Editing an antibody against human PPT2

The starting design is an antibody Fv with no reliably predicted position on its target, the human lysosomal thioesterase PPT2. Every structure and every effect on binding here is computed, not measured.

Target: SYKPVIVVHGLFDSSYSFRHLLEYINETHPGTVVTVLDLFDGRESLRPLWEQVQGFREAVVPIMAKAPQGVHLICYSQGGLVCRALLSVMDDHNVDSFISLSSPQMGQYGDTDYLKWLFPTSMRSNLYRICYSPWGQEFSICNYWHDPHHDDLYLNASSFLALINGERDHPNATVWRKNFLRVGHLVLIGGPDDGVITPWQSSFFGFYDANETVLEMEEQLVYLRDSFGLKTLLARGAIVRCPMAGISHTAWHSNRTLYETCIEPWLS

Starting design: VH: QVQLVQSGAEVKKPGSSVKVSCKASGGTFSNYAISWVRQAPGQGLEYLGYIIPDYGTANYNEKFKGRVTITADKSTSTAYMELSSLRSEDTAVYYCARGSKYFDWTPYYMDVWGQGTMVTVSS VL: DVVMTQSPLSLPVTLGQPASISCRSSQSLVHSDGNTYLYWFQQRPGQSPRRLIYKVSNRDSGVPDRFSGSGSGTDFTLKISRVEAEDVGVYYCMQGTYWPPTFGQGTKLEIK

Modelled complex:
Amino acid sequence: SYKPVIVVHGLFDSSYSFRHLLEYINETHPGTVVTVLDLFDGRESLRPLWEQVQGFREAVVPIMAKAPQGVHLICYSQGGLVCRALLSVMDDHNVDSFISLSSPQMGQYGDTDYLKWLFPTSMRSNLYRICYSPWGQEFSICNYWHDPHHDDLYLNASSFLALINGERDHPNATVWRKNFLRVGHLVLIGGPDDGVITPWQSSFFGFYDANETVLEMEEQLVYLRDSFGLKTLLARGAIVRCPMAGISHTAWHSNRTLYETCIEPWLS
Amino acid sequence: QVQLVQSGAEVKKPGSSVKVSCKASGGTFSNYAISWVRQAPGQGLEYLGYIIPDYGTANYNEKFKGRVTITADKSTSTAYMELSSLRSEDTAVYYCARGSKYFDWTPYYMDVWGQGTMVTVSS
Amino acid sequence: DVVMTQSPLSLPVTLGQPASISCRSSQSLVHSDGNTYLYWFQQRPGQSPRRLIYKVSNRDSGVPDRFSGSGSGTDFTLKISRVEAEDVGVYYCMQGTYWPPTFGQGTKLEIK
């Protein structure tokens, strides 16, 4: 039988968005128990990411307990950051495949409609003034805002991303790395036509340098220092990179070719 | 200086399949998007799809409704495009082109093109 | 699919004179990263396409400076300041902002 699958949604999202993904799993892996976590829906997805991590942790514990052989995580967009933090803070997780579906793993530096809705006069060049304040850090979007032109502010003010990436010292960093390394596979999915994740390579742990040139995962300081285990996972053969063009941000969980190519092989 | 060399011209009957090859030499292959584009006689250009050989990831223009399959063999630096259930309107020159590296940010760059392969579909 | 419309479809030009080719998209080509992925290709008779211009206005290596690209949003132009005999061929615009990439119909440039 197949391992249970836990699905974690993104910003302004709900469990209904995954109806097509559920169909694909049922067709290829009949009998798989799939749970789409119905927490922090809609506007609640703006709550601080550490708060969301705590709530999702409480929800996954009984699911993992019922499946001693392990579980898989499929985590979409903002949900991929929640899941990565979850894997770091849980010393007893049994996740085999962590499937990160177009998630801003190294952060976001792009204008989006939901940012304009939340902060109407902002642009990516000035959003650091809001996001790198204590008030701004109360919004999930700001928890992973990563302005490459104000890296000193990011490193000092980020209450979430700089911590889970090991970019700022934290007493739990060694334990978090150990916990994250227990994952069987890290499956990174994304592509150039996403339209929301900026740079789209953030889904693969790439990101801008100060000149807005994208550096690949292997060029990032957090990889080179192995701050949270990326270098170790890559050396172990545990990182799968599955880039696919032609898929917009809202279509990653409803594209059959994407599922068959990038997701299906990892749902053992 | 990378070069893309394609297989020779083909004549096919309607309903059959064709598989066109595209071999890279003089440069890197496997970490680039390898795109396929066709041009019917006297007509414009039409994008078919791509593959990134390192990852085996491919995507296709929906217009071909599952008739196109793009694959690659990293050991021989060769990409393949197979078009099935051929129709007379599939008569065209088929080009491969090297796109961006998968982490470049200039999608669909197609800066190096093969010489083209004429595929003729007639009874 | 994004529709790319070129005009004129046929462009006879006297040697040494300027030429201008228009390309219009059915929707804005501005990507979420702020770039506009609009390309120009040249196809000489009997040859494969050759990229001339990437991201609206950037000339490829080896492309003469008499070629220039401009435009924004939905409206783009390729200009040749002084047409030479070697410029004969068909010119295509292409968008790469939205899947799938799509081409204009082509503009056939001929010497009068």
């Amino acid at each position: 039988s197949y391992k249970p699958v836990i699905v974690v949604h993104g910003l302004f999202d709900s469990s209904y968005s995954f109806r097509h993904l559920l169909e694909y799993i049922n067709e290829t892996h009949p009998g798989t128990v799939v749970t789409v976590l119905d927490l922090f829906d809609g506007r609640e997805s703006l709550r601080p990411l550490w708060e969301q991590v705590q709530g999702f942790r409480e929800a996954v514990v009984p699911i993992m307990a019922k499946a001693p052989q392990g579980v898989h995580l499929i985590c979409y967009s903002q949900g991929g950051l929640v899941c990565r933090a979850l894997l770091s803070v849980m010393d007893d997780h049994n996740v085999d495949s962590f499937i990160s579906l177009s998630s801003p793993q190294m952060g976001q530096y792009g204008d989006t409609d939901y940012l304009k809705w939340l902060f109407p006069t902002s642009m990516r060049s000035n959003l650091y003034r809001i996001c790198y304040s204590p008030w701004g850090q109360e919004f999930s979007i700001c928890n992973y805002w990563h302005d490459p032109h104000h890296d000193d502010l990011y490193l000092n003010a980020s209450s979430f991303l700089a911590l889970i990436n090991g970019e700022r010292d934290h007493p739990n960093a060694t334990v978090w790395r150990k916990n994250f390394l227990r994952v069987g596979h890290l499956v990174l999915i994304g592509g150039p036509d996403d339209g929301v994740i900026t740079p789209w390579q953030s889904s693969f742990f790439g990101f801008y340098d100060a000149n807005e040139t994208v550096l690949e995962m292997e060029e990032q300081l957090v990889y080179l220092r192995d701050s949270f285990g990326l270098k170790t996972l890559l050396a172990r053969g545990a990182i799968v990179r599955c880039p696919m063009a032609g898929i917009s941000h809202t279509a990653w969980h409803s594209n059959r070719t994407l599922y068959e190519t990038c997701i299906e092989p990892w749902l053992s | 200086q990378v070069q893309l060399v394609q297989s020779g011209a083909e004549v096919k009957k309607p309903g059959s399949s064709v598989k066109v090859s595209c071999k890279a030499s003089g440069g890197t292959f496997s970490n680039y998007a390898i795109s396929w584009v066709r041009q019917a006689p006297g007509q414009g250009l039409e994008y078919l799809g791509y593959i990134i050989p390192d990852y085996g990831t491919a995507n296709y223009n929906e217009k071909f409704k599952g008739r196109v399959t793009i694959t690659a063999d990293k050991s021989t630096s060769t990409a393949y495009m197979e078009l099935s259930s051929l129709r007379s309107e599939d008569t065209a020159v088929y080009y491969c082109a090297r796109g961006s590296k998968y982490f470049d940010w200039t999608p669909y760059y197609m800066d190096v093109w093969g010489q083209g392969t004429m595929v003729t579909v007639s009874s | 699919d994004v529709v790319m419309t070129q005009s004129p479809l046929s462009l006879p030009v006297t040697l040494g004179q300027p030429a201008s080719i228009s390309c219009r998209s059915s929707q804005s080509l501005v990507h979420s990263d702020g770039n506009t992925y609009l390309y120009w290709f040249q196809q000489r008779p009997g040859q494969s396409p050759r990229r001339l211009i990437y991201k609206v206005s950037n000339r490829d290596s080896g492309v003469p400076d008499r070629f220039s690209g401009s435009g924004s949003g939905t409206d783009f132009t390729l200009k040749i300041s002084r047409v030479e005999a070697e410029d004969v061929g068909v010119y295509y615009c292409m968008q790469g902002t939205y899947w799938p990439p799509t081409f204009g119909q082509g503009t056939k440039l001929e010497i009068k």

H: and L: mark the antibody's heavy and light chains, and residues without a prefix belong to the target. Numbering runs sequentially along each chain.

1. Would the antibody bind better or worse after changing H: threonine 57 to valine? Neither: it is predicted to fare just as poorly. Replacing a hydroxyl with a methyl in CDR-H2 leaves its placement uncertain, so the starting design stays.

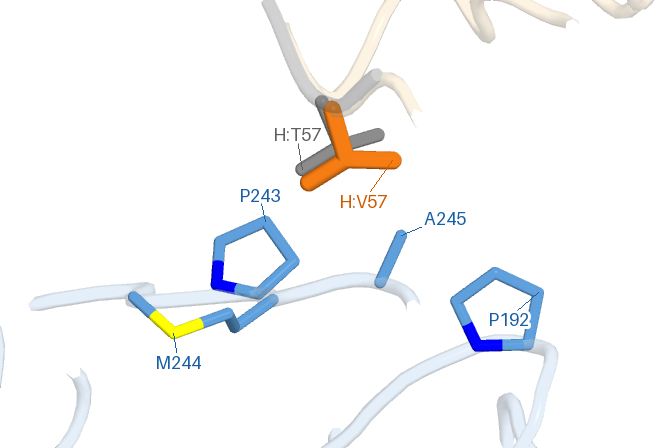
H: threonine 57 to valine, old binder overlaid on the new pose, with the old side chain gray, the new orange, and target Pro192 and Pro243 to Ala245 blue. In every panel, a dashed line is a polar contact in that particular model; a bond that most other predictions lack is treated as absent in the text.

2. Does changing H: aspartate 54 to glutamate reduce affinity? No, predicted affinity rises greatly, making this the best design so far. The CDR-H2 side chain keeps its charge and grows by one carbon, and the antibody now takes up a defined position. H:Glu54 has no consistent target contact, however, so its contacts do not explain the gain.

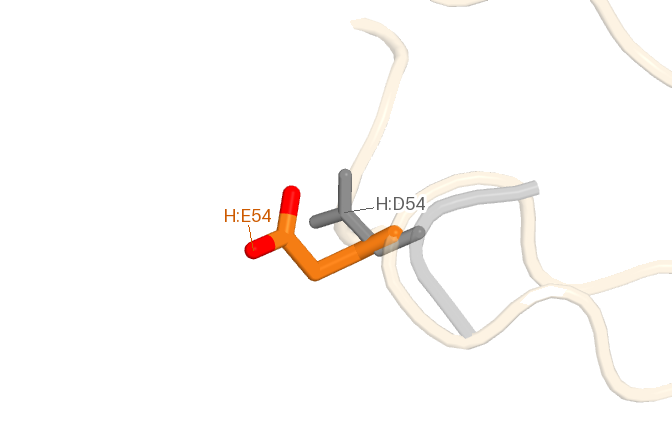
H: aspartate 54 to glutamate, with no target residue close enough to draw.

3. What comes of changing H: glutamate 54 to isoleucine and L: asparagine 35 to aspartate? A large reduction in predicted binding, and both edits are dropped. Neither old residue, in CDR-H2 and CDR-L1 respectively, steadily touches the target, yet the docking becomes uncertain. Removing one negative charge or adding the other could be responsible.

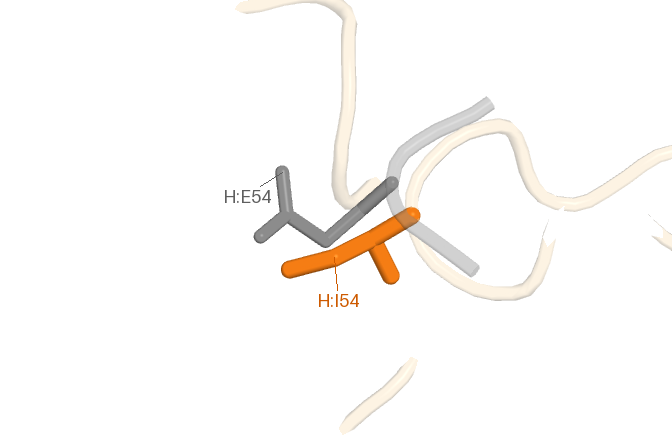
H: glutamate 54 to isoleucine, old binder overlaid on the new pose, with no target residue in drawing range.

4. Is binding affected by changing H: asparagine 31 to lysine and H: glutamate 54 to isoleucine? It seems so: modelled binding probably weakens, and neither edit stays. The lysine adds positive charge to CDR-H1. Neither old residue has a steady contact to lose, but placement again becomes unreliable. Both variants with H:Ile54 share this trouble, which hints that a hydrophobe is unwelcome there, though it is never tested alone.

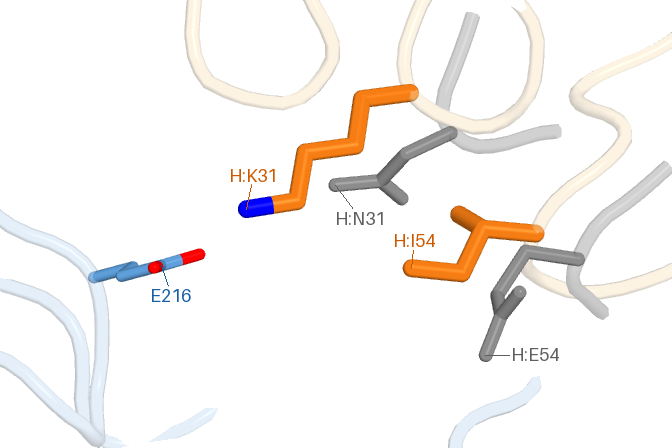
H: asparagine 31 to lysine and H: glutamate 54 to isoleucine, with target Glu216.

5. Is it a gain or a loss to change H: tyrosine 102 to tryptophan, H: phenylalanine 103 to leucine and H: tryptophan 105 to serine? A predicted loss, so these CDR-H3 edits are set aside. Beforehand, H:Tyr102 has no steady partner, H:Phe103 lies against Gln201 and Glu216 while its backbone hydrogen-bonds to Gln201, and H:Trp105 rests on Trp200 and Phe204. Afterward, no dependable arrangement emerges.

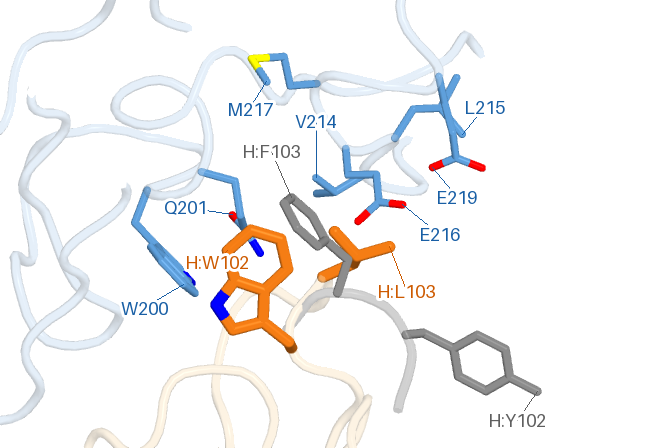
H: phenylalanine 103 to leucine and H: tyrosine 102 to tryptophan, with target residues including Trp200, Gln201 and Glu216.

6. How does affinity respond to just H: tyrosine 102 to tryptophan and H: tryptophan 105 to serine? Predicted affinity increases greatly, and both edits carry forward. Where the tyrosine finds no lasting contact, H:Trp102 nestles against Trp200, Phe204, Arg241 and Pro243. H:Ser105 only grazes Pro192, Trp200 and Gln201. The large ring apparently reaches the target's aromatic patch better from its new position. This variant differs from step 5 only in retaining H:Phe103, so phenylalanine is clearly favored over leucine there, perhaps for its flat surface.

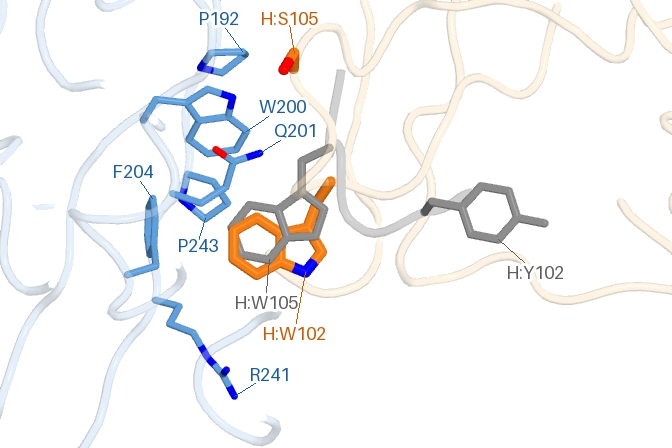
H: tryptophan 105 to serine and H: tyrosine 102 to tryptophan, old binder overlaid on the new pose, with target residues including Trp200, Phe204, Arg241 and Pro243.

7. Would binding be better or worse with H: tryptophan 102 to tyrosine, H: serine 105 to tryptophan and L: tyrosine 98 to arginine? Worse, by prediction, so step 6 remains the best design so far. H:Tyr102 keeps only Pro243, and H:Trp105 merely brushes Pro192 and Trp200. In CDR-L3, L:Arg98 loses the tyrosine's faint touch on Asp193, while H:Pro107 shifts from Pro192 to Ala245. Reduced aromatic packing is a plausible cause.

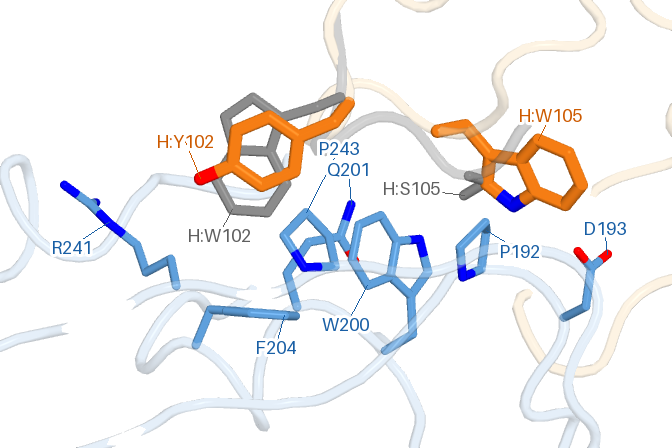
H: tryptophan 102 to tyrosine and H: serine 105 to tryptophan, with target residues including Pro192, Trp200, Phe204 and Pro243.

8. Does changing H: alanine 58 to serine reduce affinity? Yes, computed affinity decreases, and alanine stays. With or without the hydroxyl, this CDR-H2 residue only skims Met244, so the contacts leave the loss unexplained.

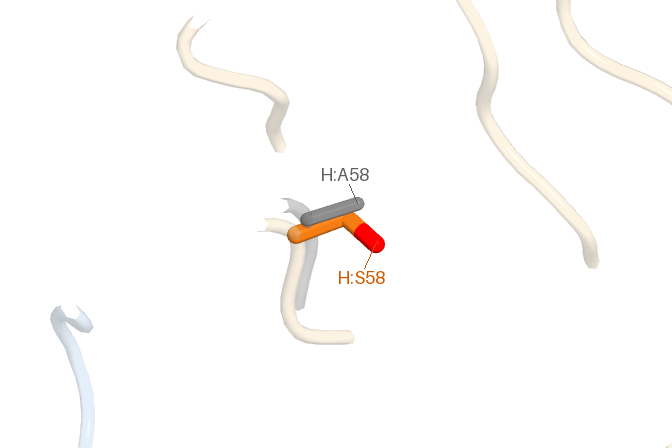
H: alanine 58 to serine, with no target residue near enough to show.

9. What is the outcome of H: tyrosine 50 to leucine with L: tryptophan 99 to lysine? A large reduction in predicted binding, and neither is kept. H:Tyr50 in CDR-H2 touches Ala245 and hydrogen-bonds to its backbone, while L:Trp99 in CDR-L3 covers Asp193, Ala245 and Gly246. Without these rings the antibody has no settled placement. Broad faces may suit this patch of small residues, but the two effects cannot be separated.

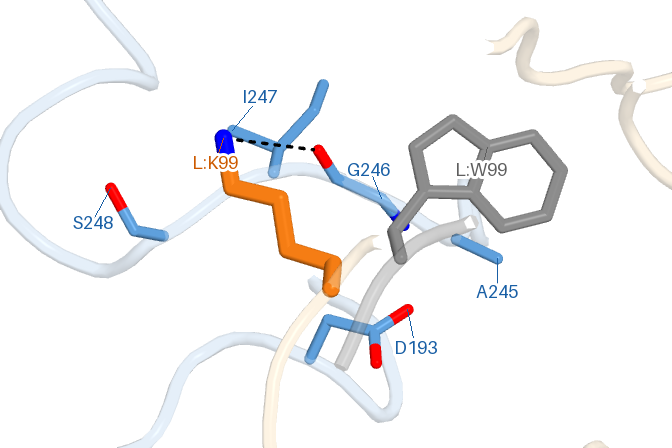
L: tryptophan 99 to lysine, with target Asp193 and Ala245 to Ser248.

10. Does changing L: serine 32 to threonine affect binding? It seems to: modelled binding weakens, so serine stays. In CDR-L1, L:Ser32 sits against Gly195 and hydrogen-bonds to its backbone. Threonine bonds to Thr198 instead, and H:Tyr108 picks up Pro192. The extra methyl, branching close to the main chain, may spoil the fit at Gly195.

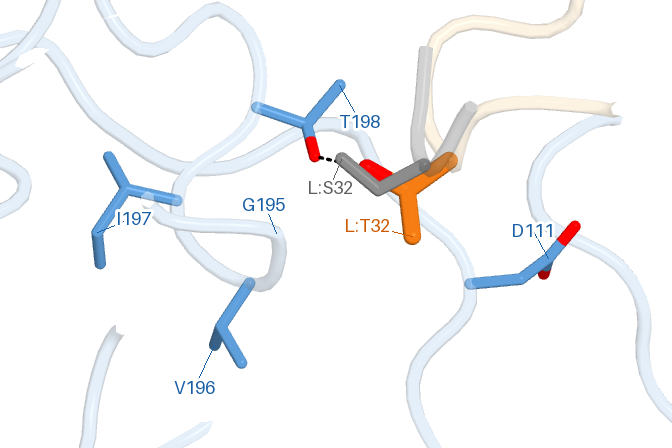
L: serine 32 to threonine, with target Asp111 and Gly195 to Thr198.

11. Would you call H: alanine 33 to tyrosine, L: histidine 31 to arginine and L: serine 32 to phenylalanine a gain or a loss? A predicted gain, giving the best design so far. L:Arg31 retains histidine's hydrogen bond to the Pro192 backbone, and its long, positive side chain adds packing and a salt bridge with Asp193. L:Phe32 loses serine's hydrogen bond but stays against Gly195. In CDR-H1, H:Tyr33 reaches Ala245, where alanine has no steady contact. Elsewhere H:Thr57 gains Thr261 and L:Trp99 loses Ala245. The salt bridge may help, but no edit is isolated.

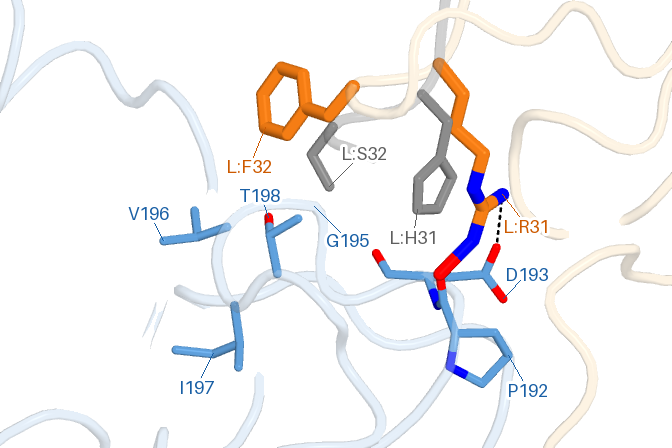
L: serine 32 to phenylalanine and L: histidine 31 to arginine, with target residues including Pro192, Asp193 and Gly195.

12. What happens to affinity with H: tyrosine 55 to methionine, H: threonine 57 to tyrosine, H: phenylalanine 103 to histidine and L: phenylalanine 32 to valine? Predicted affinity falls sharply, and all are discarded. In CDR-H2, H:Met55 keeps Pro243 but loses Arg241. L:Val32, branched like threonine, leaves Gly195 for Val196. H:Tyr57 and H:His103 preserve their predecessors' contacts. Elsewhere H:Tyr33 loses Ala245, H:Ile52 loses Pro243 and H:Trp102 loses Trp200. New contacts from H:Asp104, H:Thr106 and H:Pro107 apparently fail to compensate.

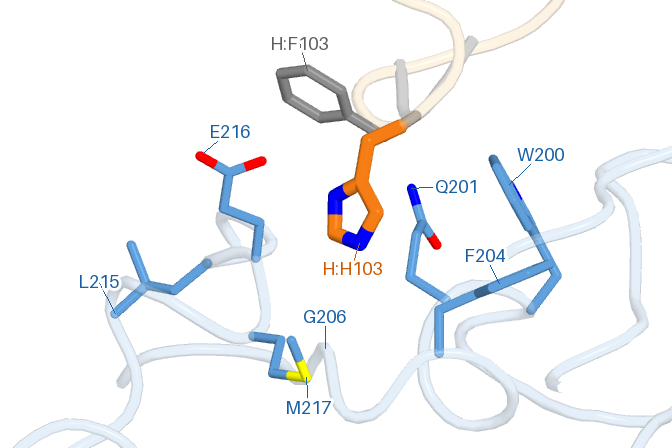
H: phenylalanine 103 to histidine, with target residues including Trp200, Gln201 and Glu216.

13. Is binding better or worse after H: tryptophan 102 to glutamate, H: serine 105 to histidine, H: tyrosine 108 to leucine, L: phenylalanine 32 to methionine and L: tryptophan 99 to leucine? Far worse, by prediction, and none is retained. The docking becomes uncertain once the edits remove the H:Trp102 ring from its patch, the H:Tyr108 hydrogen bond to Asp193 and packing against Ala245, and the light-chain rings on Gly195 and Gly246. H:Ser105 has only glancing contacts to lose. Stripping so much aromatic surface probably matters, though no single edit can be blamed.

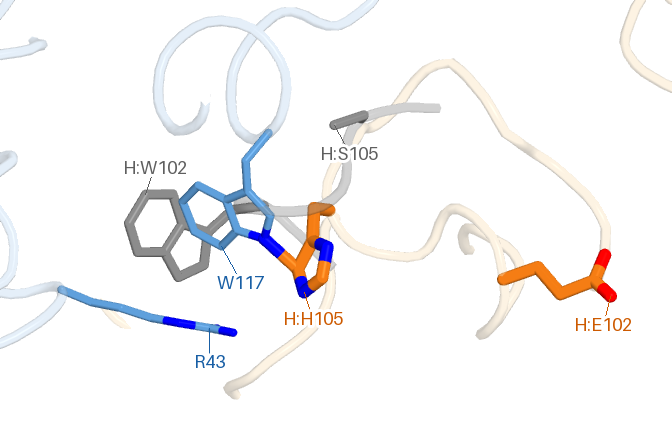
H: tryptophan 102 to glutamate and H: serine 105 to histidine, old binder overlaid on the new pose, with target Arg43 and Trp117.

14. What results from H: asparagine 31 to threonine, H: tyrosine 50 to isoleucine, L: phenylalanine 32 to tyrosine, L: aspartate 33 to glutamate and L: tyrosine 98 to arginine? An improvement in predicted binding, and all carry forward. Where phenylalanine meets only Gly195, L:Tyr32 lies along Gly195 to Thr198 and hydrogen-bonds to the Ile197 backbone, plausibly through its hydroxyl. The longer L:Glu33 newly grazes Arg124, Thr198 and Tyr208. H:Ile50 loses tyrosine's bond to Ala245 and barely reaches it, while H:Asn59 gains a bond to the Gly246 backbone. H:Tyr33 loses Ala245 and H:Thr57 loses Cys242. H:Thr31 and L:Arg98, like their predecessors, lack steady contacts. L:Tyr32 may contribute, but the credit belongs to the group.

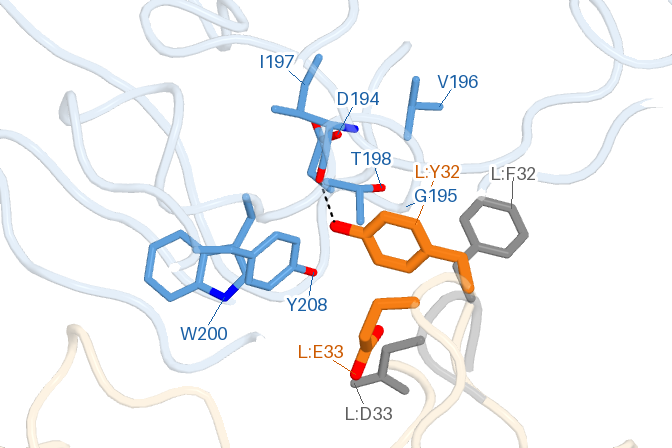
L: phenylalanine 32 to tyrosine and L: aspartate 33 to glutamate, with target Asp194 to Thr198, Trp200 and Tyr208.

15. Do H: lysine 101 to arginine and L: arginine 98 to lysine affect binding? They don't appear to: predicted binding is similar, so the best design so far stands. In CDR-H3, H:Arg101 forms a salt bridge with Glu216, whereas the lysine has no steady partner. L:Lys98 remains without one. H:Tyr33 and H:Ile50 gain packing against Ala245 and H:Ser105 bonds to Trp200, all without evident benefit.

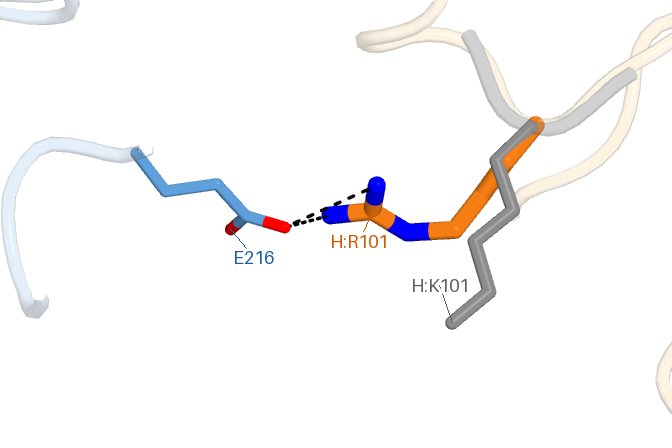
H: lysine 101 to arginine, with target Glu216.

16. What is the effect of H: lysine 101 to arginine alone? No discernible change in predicted affinity, so lysine stays. The same Glu216 salt bridge and additional contacts appear, suggesting that the light-chain edit in step 15 masks no gain. The cost of shedding water from both charges may offset their attraction.

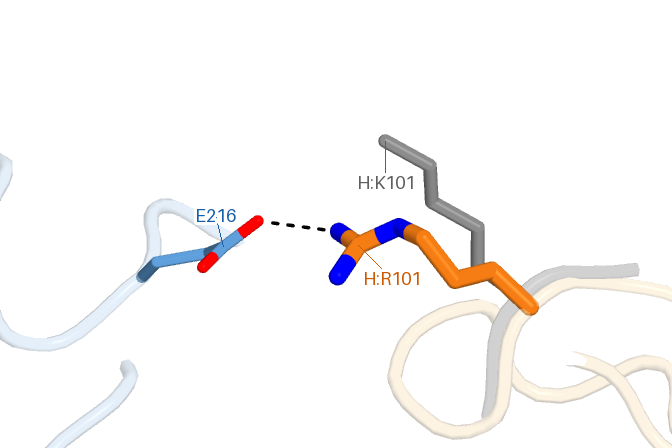
H: lysine 101 to arginine as a single edit, with target Glu216.

The best design overall comes from step 14 and accumulates the edits of steps 2, 6, 11 and 14. It has a confidently modelled interface and is predicted to bind far better than the start.

Final design: VH: QVQLVQSGAEVKKPGSSVKVSCKASGGTFSTYYISWVRQAPGQGLEYLGIIIPEYGTANYNEKFKGRVTITADKSTSTAYMELSSLRSEDTAVYYCARGSKWFDSTPYYMDVWGQGTMVTVSS VL: DVVMTQSPLSLPVTLGQPASISCRSSQSLVRYEGNTYLYWFQQRPGQSPRRLIYKVSNRDSGVPDRFSGSGSGTDFTLKISRVEAEDVGVYYCMQGTRWPPTFGQGTKLEIK

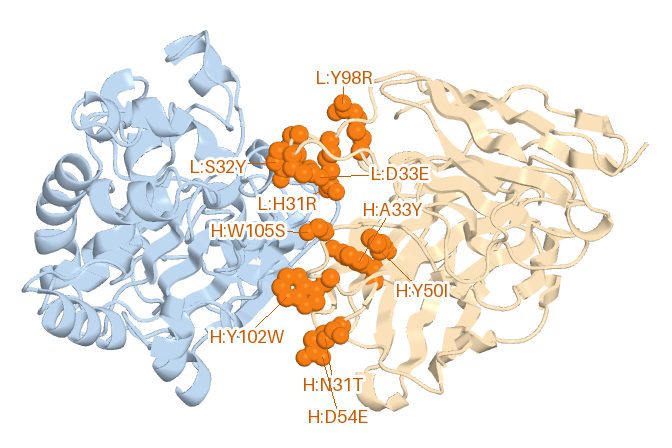
The final complex, with the target pale blue, the binder pale orange and side chains that differ from the start as orange spheres.

What does PPT2 want from a binder? The predictions favor aromatic packing supported by well-placed polar bonds. In CDR-H3, that means H:Trp102 against Trp200, Phe204, Arg241 and Pro243, paired with a small H:Ser105, plus H:Phe103 against Gln201 and Glu216 and H:Tyr108 bonding to Asp193. In CDR-H2, H:Ile52 and H:Tyr55 offer Pro243 nonpolar surface, while polar H:Thr57 and H:Asn59 bond to the target backbone. Glutamate is favored at H:54 despite lacking steady contact. The light chain supplies positive L:Arg31 at Asp193, a hydroxyl-bearing ring in L:Tyr32 along Gly195 to Thr198, and broad L:Trp99 over Gly246.

The predictions argue against leucine at H:103, serine at H:58, threonine at L:32 and, less certainly, isoleucine at H:54. They also disfavor removing several interface rings at once, and give no reward for an extra salt bridge to Glu216.